# Reading the interface between a minibinder and RecX

The starting design is a helical minibinder of 78 residues. Its target is the regulatory protein RecX from Pasteurellaceae, possibly just one domain of it. The design has no dependable pose on RecX, so none of its residues can be assigned a contact. All structures and binding outcomes here come from computation, not from measurement.

Target sequence: MSSLAFNYIVNLLSRREYSEFELRNKMQEKNFSEEEIDDALSRCQAKNWQSDRRFSENYLNSRVQKGYGVGRIRQELRQLKGVSSDIIDEVLMESEIDWYEMAENLLRKKFPNYNEQQTPKMKQKIWQYMLSHGFRSDEFADLIGQNQSEWD

Starting binder: MYSEEVLEIMRKIFRKFGLEEEFEEFAKNNSGVLSAFVKDPGDFDPFDKVATALMRFLYQKFDDEEADEFLEAIFDEI

Co-folded model of the target and the binder:
């Protein structure tokens, strides 16, 4: 019983990092008891085979490479992955990511003419896209149509 | 009108992946959020709530890579 739960979690962790919350959900879906789940997780954590901090570091780097902003990544870690706010804050603080540069990179990739004059409808489309990716308006809004005040 | 385009894009992508029943489940479970987004398309907060609801739904149903691929397909088509 408990060795089945332990072998299950070890097999999952051999493939990738998981948050504790993710592992609890998968083990509950397999109908392991709360006692079996607690025992298996405690044993893996004692060996440092599971770490929410290490999970969060890997998750952050992966999401940044996919073009997501700090707001979305923080929300995902807290609400979808069950990582504590303290761990999230530490990982973000230590990351040294320039979120303003990340916002501009996404704009350039998805809206190559973002710095030219935009119709109100296109501005709204760009705003919704950037907000859906977790960027704050102060990270990108001033870049939209940036060249409209320049003269040649 | 713009919000209606976004919702239609979401429906089309769900259908493309064979997830039409899942779209109806999503829409049923989040009807308030979707209704607010349709009624006030100029308010960015309702769109952010729709995106949040969509992400929660997909990460519950699929592994992270599948959910990301689906989300990227939707956001690319907006």
């Amino acid at each position: 019983m408990s060795s089945l739960a332990f072998n299950y979690i070890v097999n999952l962790l051999s493939r990738r990092e998981y948050s504790e919350f993710e592992l609890r959900n998968k083990m509950q879906e397999k109908n392991f008891s709360e006692e079996e789940i607690d025992d298996a997780l405690s044993r893996c954590q004692a060996k440092n085979w599971q770490s929410d901090r290490r999970f969060s570091e890997n998750y952050l780097n992966s999401r940044v490479q996919k073009g997501y902003g700090v707001g979305r990544i923080r929300q995902e870690l807290r609400q979808l992955k069950g990582v504590s706010s303290d761990i999230i804050d530490e990982v973000l603080m230590e990351s040294e990511i320039d979120w303003y540069e990340m916002a501009e990179n996404l704009l350039r990739k998805k809206f190559p003419n973002y710095n030219e004059q935009q119709t109100p409808k296109m501005k709204q489309k760009i705003w919704q896209y950037m907000l859906s990716h977790g960027f704050r308006s102060d990270e990108f809004a001033d870049l939209i149509g940036q060249n409209q005040s320049e003269w040649d | 009108m713009y919000s209606e385009e976004v919702l239609e894009i979401m429906r089309k992508i769900f259908r493309k992946f064979g997830l039409e029943e899942e779209f109806e489940e999503f829409a049923k479970n989040n009807s308030g959020v979707l209704s607010a987004f349709v009624k006030d398309p100029g308010d960015f907060d309702p769109f952010d709530k729709v995106a949040t609801a969509l992400m929660r739904f997909l990460y519950q149903k699929f592994d992270d890579e599948e959910a990301d691929e689906f989300l990227e397909a939707i956001f690319d088509e907006i």

Each variant is built on, and compared with, the best design so far, called the reference. Replacements are always in the binder, and target residues are identified as such.

## 1. Positions 55, 75 and 76

Suppose someone swaps in M55→K in helix 3, with F75→W and D76→Q in helix 4, where no contacts are established. Would that be an upgrade for binding?

No, the prediction is a downgrade. The variant adds positive charge and aromatic bulk but finds no settled pose, so contacts cannot explain the loss. The starting design remains the reference.

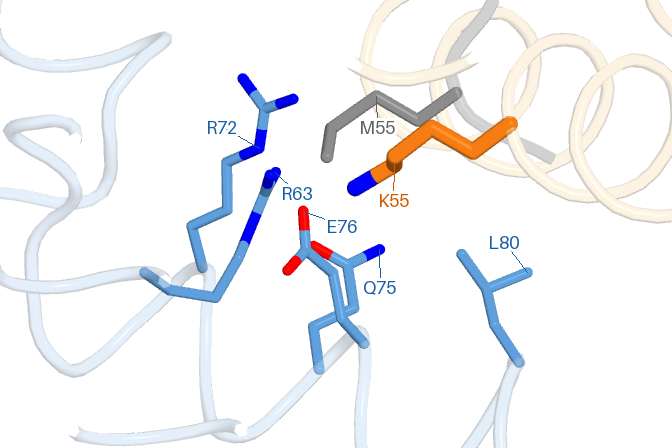
M55→K beside target R63, R72, Q75, E76 and L80, with the old side chain gray, the new one orange and target residues blue. Each close-up shows one of several predicted models, with close polar atoms joined by dashes; the description keeps to bonds found in a majority of the models.

## 2. Positions 2, 44 and 72

Do Y2→F in the opening loop, F44→L in helix 3 and E72→K in helix 4, all at sites without known partners, make this a weaker binder?

Yes, it is predicted to be weaker. A hydroxyl is lost, a ring is removed and a charge is reversed, while the binder's placement stays uncertain. None is kept.

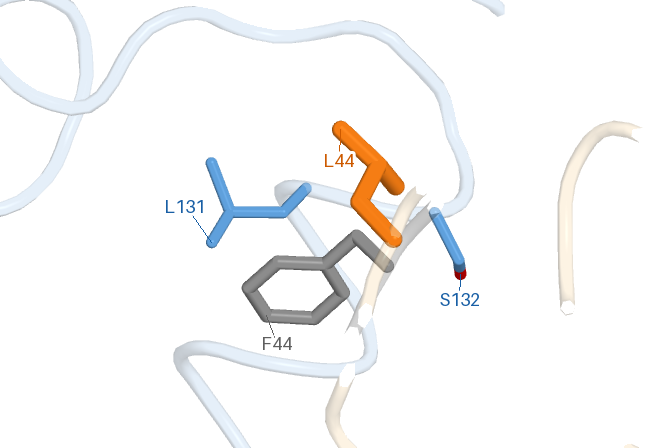
F44→L near target L131 and S132, with the old binder laid onto the new pose.

## 3. Positions 41, 55, 68 and 78

Loop residues P41 and I78, M55 in helix 3 and D68 in helix 4 have no assigned contacts. What do P41→I, M55→Q, D68→Y and I78→W do to complex formation?

Complex formation is predicted to be disfavored, and the reference stays. Losing proline may loosen the loop, but without a reliable pose that is conjecture.

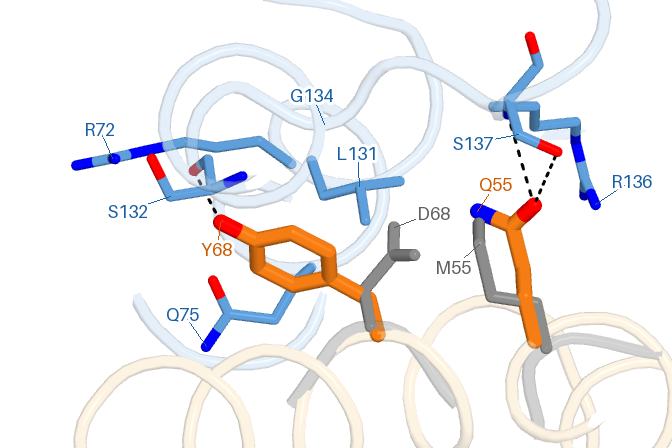
M55→Q and D68→Y with target R72, Q75, L131 and S132, the old binder overlaid on the new pose.

## 4. Positions 52, 59, 76 and 78

Does a variant with T52→I and Y59→H in helix 3, D76→A in helix 4 and terminal I78→Y, none replacing a known contact, show enhanced affinity?

No, predicted affinity is diminished. Trading two polar side chains for nonpolar ones brings no defined interface, and the whole set is dropped.

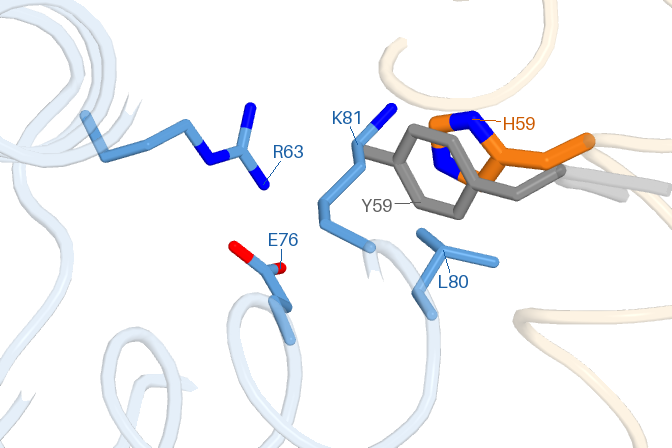
Y59→H with target R63, E76, L80 and K81.

## 5. Positions 44, 56, 75 and 78

Suppose F44→D and R56→I go into helix 3, F75→D into helix 4 and I78→M at the end of the still unplaced binder. Would that be an upgrade?

No, it is computed to be more of a wash, so the reference holds. Two rings become acids and a positive charge disappears, yet the pose remains unresolved.

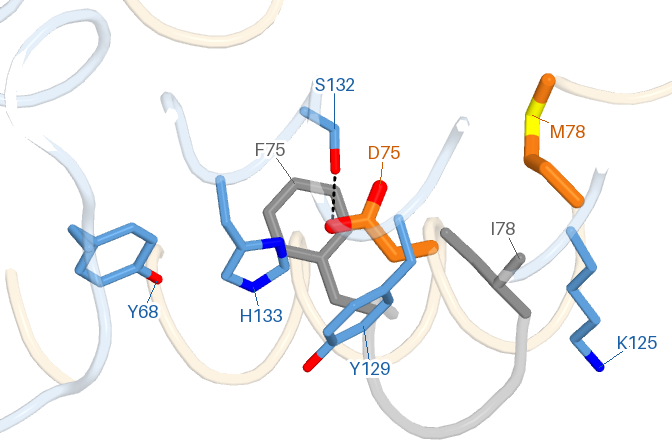
F75→D and I78→M with target Y68, K125, Y129, S132 and H133.

## 6. Positions 2, 42, 47 and 64

Do the loop replacements Y2→L and G42→L, with F47→S in helix 3 and D64→R in helix 4, weaken binding? The old residues have no identified partners.

Yes, weaker binding is predicted, and they are set aside. Leucine restricts a backbone that glycine leaves flexible, and serine removes a hydrophobic ring, but no trustworthy pose shows whether either matters.

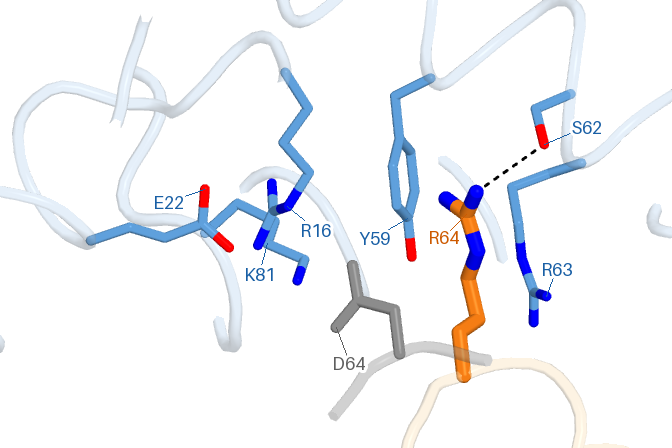
D64→R with target R16, E22, R63 and K81.

## 7. Positions 2, 42 and 64

How is complex formation affected by Y2→Q and G42→Y in the loops plus D64→R in helix 4, again at sites with undetermined contacts?

It is predicted to be disfavored, with no clear pose, and the reference is unchanged. This variant and the previous one both reverse the charge at 64, but both also remove Y2 and G42, so the blame cannot be assigned.

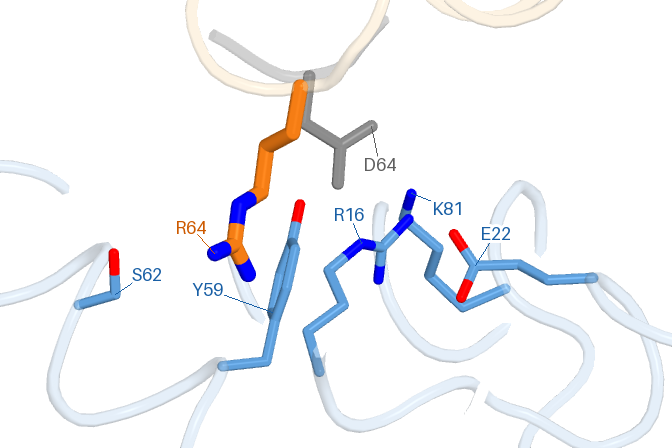
D64→R with target R16, E22, S62 and K81.

## 8. Positions 44, 64, 68 and 71

Is affinity enhanced by F44→W in helix 3 together with D64→E, D68→E and L71→I in helix 4, where nothing is known to touch RecX?

No, modelled affinity is diminished. Each replacement keeps its chemical class and alters only size or shape. No firm interface emerges to explain the decline, and none is retained.

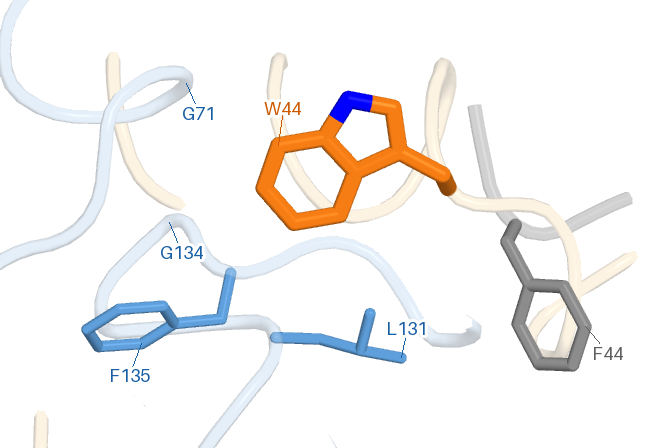
F44→W near target G71, L131, G134 and F135, with the old binder superimposed on the new pose.

## 9. Positions 44, 51 and 59

Suppose helix 3, which has no defined footing on RecX, receives F44→D, A51→D and Y59→H. Would that be an upgrade for binding?

No, the prediction is about even, and the reference stays. This time, however, contacts can be read. Binder H59 rests against target L80, D51 only grazes target S132, and D44 has no lasting partner. The two acids seem to find little that would repay burying their charges.

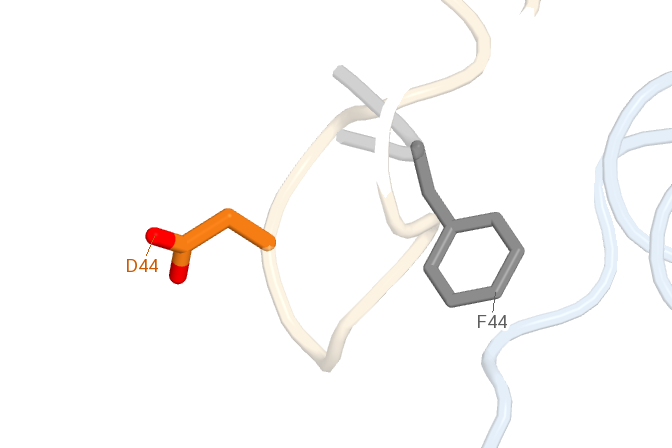
F44→D with the old binder laid onto the new pose and no target residue close enough to draw.

## 10. Positions 6, 51 and 75

Do V6→I in helix 1, A51→G in helix 3 and F75→Y in helix 4, all lacking assigned contacts, make this a weaker binder?

No, predicted binding is essentially unchanged. Each replacement adds or removes only a small group, and the binder still has no definite seat. The reference is kept.

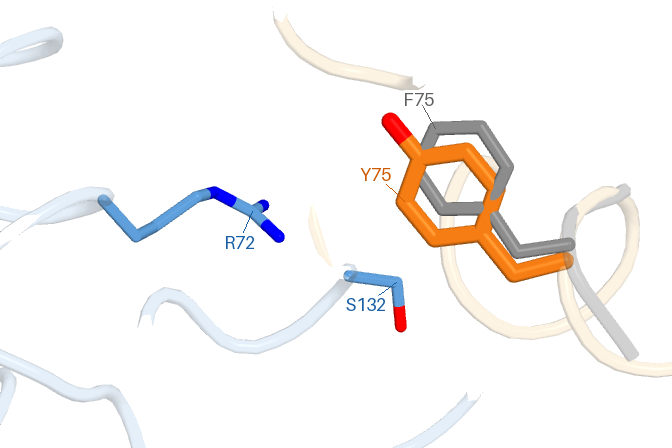
F75→Y near target R72 and S132, with the old binder overlaid on the new pose.

## 11. Positions 51, 68 and 75

What happens to complex formation with A51→L in helix 3 and D68→E and F75→L in helix 4, whose original partners are unknown?

It is predicted to be disfavored, so these are discarded. Leucine adds bulk at 51 and replaces a flat ring at 75, but the placement is too uncertain to reveal a cause.

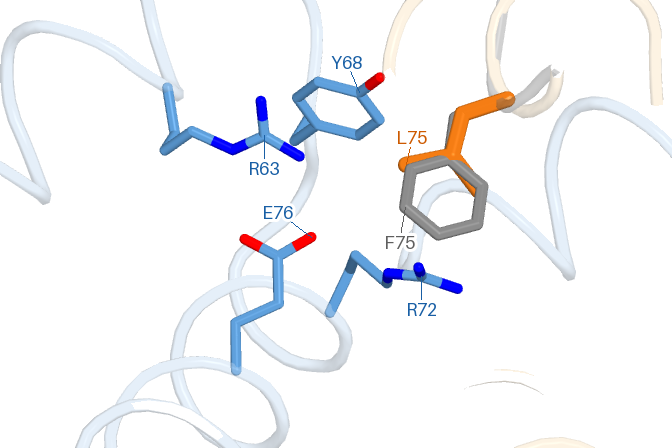
F75→L with target R63, Y68, R72 and E76, the old binder laid onto the new pose.

## 12. Positions 6, 55, 64 and 78

Does combining V6→F in helix 1, M55→K in helix 3, D64→A in helix 4 and terminal I78→V enhance affinity over the unplaced reference?

No, affinity is expected to fall, and the reference stands. Both variants with lysine at 55 fare worse, though neither isolates it or yields a credible pose.

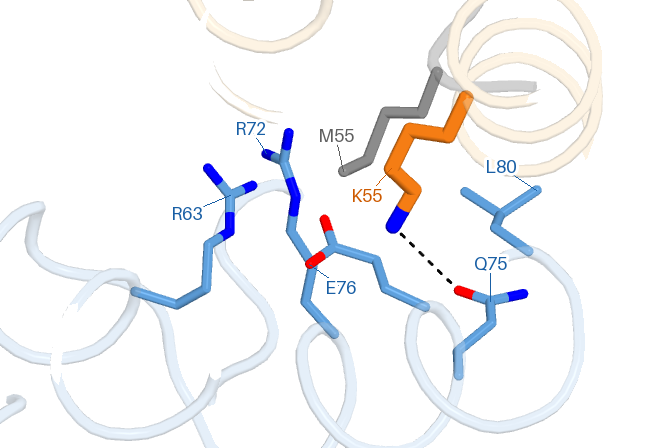
M55→K with target R63, R72, Q75, E76 and L80.

## 13. Positions 37, 48, 71 and 72

Suppose someone introduces F37→W in helix 2, D48→R in helix 3, and L71→F and E72→K in helix 4, with no known contacts at stake. Is that an upgrade?

No, it is a predicted downgrade and goes no further. Two acids become bases, which might suit a lysine- and arginine-rich target poorly, but no stable pose supports that inference.

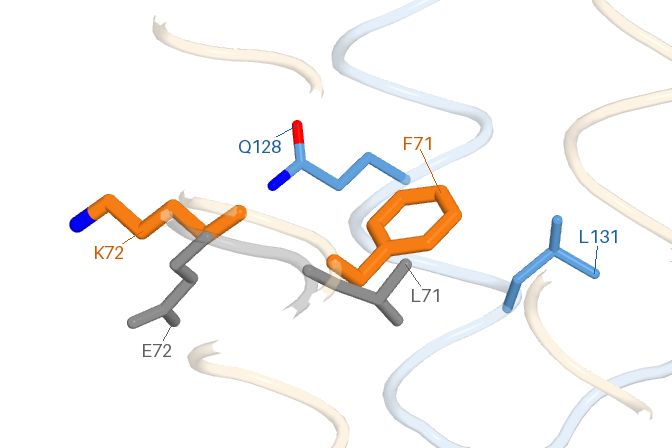
E72→K and L71→F near target Q128 and L131, with the old binder superimposed on the new pose.

## 14. Positions 2, 48, 59 and 75

Is binding weakened by Y2→T in the opening loop, D48→V and Y59→H in helix 3, and F75→N in helix 4, none of them at a mapped contact?

No, computed binding is about the same. Three aromatic side chains become smaller polar ones and an acid becomes hydrophobic, without fixing the binder's position. The reference carries on.

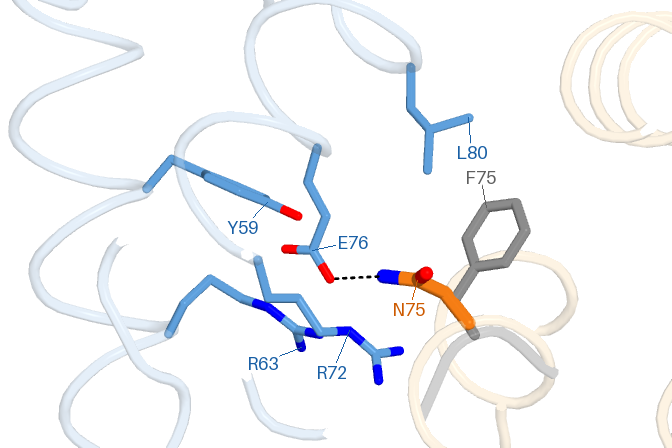
F75→N with target R63, R72, E76 and L80, the old binder overlaid on the new pose.

## 15. Positions 47, 64 and 75

F47 in helix 3 and D64 and F75 in helix 4 have no established partners. How do F47→S, D64→S and F75→S affect complex formation?

It is predicted to be disfavored, and the serines are not adopted. They remove hydrophobic surface and may weaken the helices, although the unresolved pose leaves the cause open.

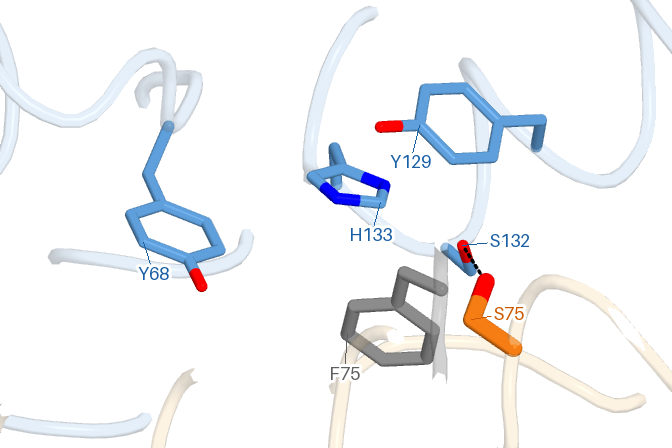
F75→S with target Y68, Y129, S132 and H133.

## 16. Positions 44, 48, 52 and 59

Does a variant with F44→D, D48→V, T52→F and Y59→H, all along helix 3 and without prior defined contacts, show enhanced affinity?

Yes, predicted affinity is greatly enhanced, and this variant becomes the reference. Binder D44 hydrogen-bonds to target W127 and lies against W127 and L131. V48 also meets target L131, F52 settles against target G71, R72 and Q75, and H59 leans on target L80.

Spaced roughly along one helical face, these residues plausibly form a continuous binding strip. Valine suits a leucine neighbor better than aspartate does, and a phenyl ring can cover the space beside a glycine and the stems of long polar side chains. Only F52 is new to the series. The other three appear in variants that gain nothing, but never all together, so the credit belongs to the combination.

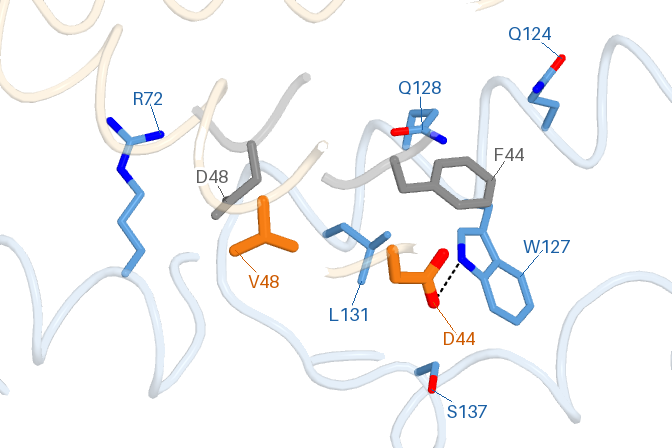
F44→D and D48→V with target Q124, W127, Q128 and L131.

## 17. Positions 2, 38 and 60

In the reference, loop residue Y2 lies against target Q124 and Q128 and hydrogen-bonds to Q128. V38 in helix 2 and Q60 in helix 3 have no persistent target contact. Suppose someone swaps in Y2→N, V38→L and Q60→R. Would that be an upgrade?

Yes, it is a predicted upgrade, and all three pass into the new reference. N2 and L38 make no steady contact, but R60 hydrogen-bonds to the backbone of target Q79 and rests on target L80. Elsewhere, the backbone of binder M1 gains a hydrogen bond to target Q124, F52 reaches target G134, and M55 loses touch with target L80.

Arginine's long stem and hydrogen-bonding tip may extend the grip of helix 3 enough to outweigh the lost tyrosine contacts, though R60 is not tested alone.

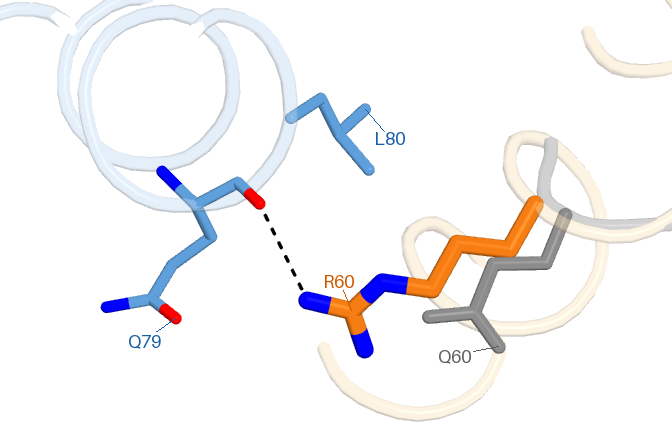
Q60→R with target Q79 and L80.

## 18. Positions 56, 64 and 75

Binder R56 in helix 3 hydrogen-bonds to target Q75 and lies along target Q79 and L80. In helix 4, D64 forms a salt bridge with target K81, and F75 rests on target Y129 and S132. Do R56→I, D64→E and F75→D make this a weaker binder?

Yes, it is predicted to be far weaker, and the reference is retained. I56 keeps only the contact with target Q79. E64 leaves target K81, instead touching R63 and forming salt bridges with R63 and K66. D75 hydrogen-bonds to target S132 but gives up the ring's packing.

Binder F37 now meets target Q75 and D68 meets target Y68, while M1 loses its bond to target Q124 and D44 separates from target W127. The binder probably shifts, and the new polar contacts seem unable to replace the lost fit. R56→I and F75→D also occur in variant 5 with no net cost, perhaps because there is no settled interface there to disrupt.

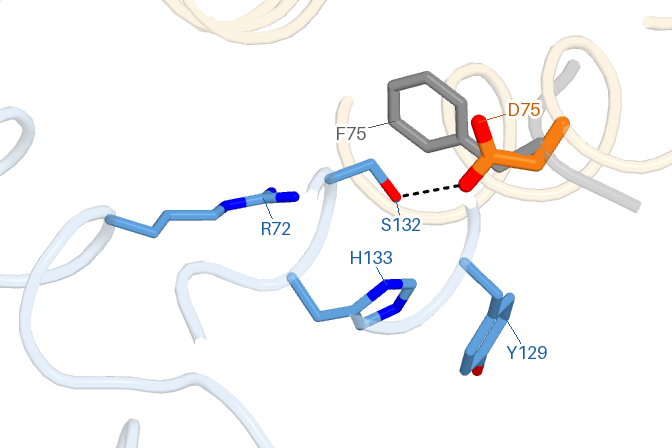
F75→D with target R72, Y129, S132 and H133.

## What RecX wants from a binder

The best design overall is variant 17, which carries Y2→N, V38→L, F44→D, D48→V, T52→F, Y59→H and Q60→R. It has a confidently modelled interface and is predicted to bind far better than the start.

Final binder: MNSEEVLEIMRKIFRKFGLEEEFEEFAKNNSGVLSAFLKDPGDDDPFVKVAFALMRFLHRKFDDEEADEFLEAIFDEI

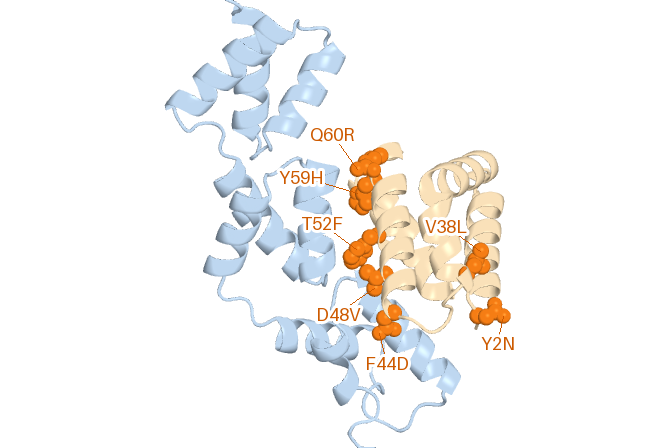
The whole final complex, with the target pale blue, the binder pale orange and side chains that differ from the start as orange spheres.

The predictions favor a binder whose helix 3 presents a nonpolar middle with polar ends. F47, V48 and a small A51 cover the target patch of Q128, L131 and S132. An aromatic F52 fits against target G71, R72, Q75 and G134, with M55 beside target R72 and E76. At one end, D44 accepts a hydrogen bond from target W127. At the other, R56, H59 and R60 gather around target L80, with the arginines donating hydrogen bonds to target Q75 and the Q79 backbone.

On helix 4, the favored pattern is acids plus one ring. D64 pairs with target K81, D68 with target R63 and R72 despite the nearby like charge of E76, and D76 with target K110. E72 hydrogen-bonds to target Y129 and H133, while F75 covers target Y129 and S132.

The predictions argue against giving up R56, the short acid at 64 and the ring at 75 together. Bases at 64 or 72 and serine at 47 appear only in poorer variants, although always alongside other replacements. Overall, they favor preserving close packing and the polar contacts around it over trading that fit for more charged groups.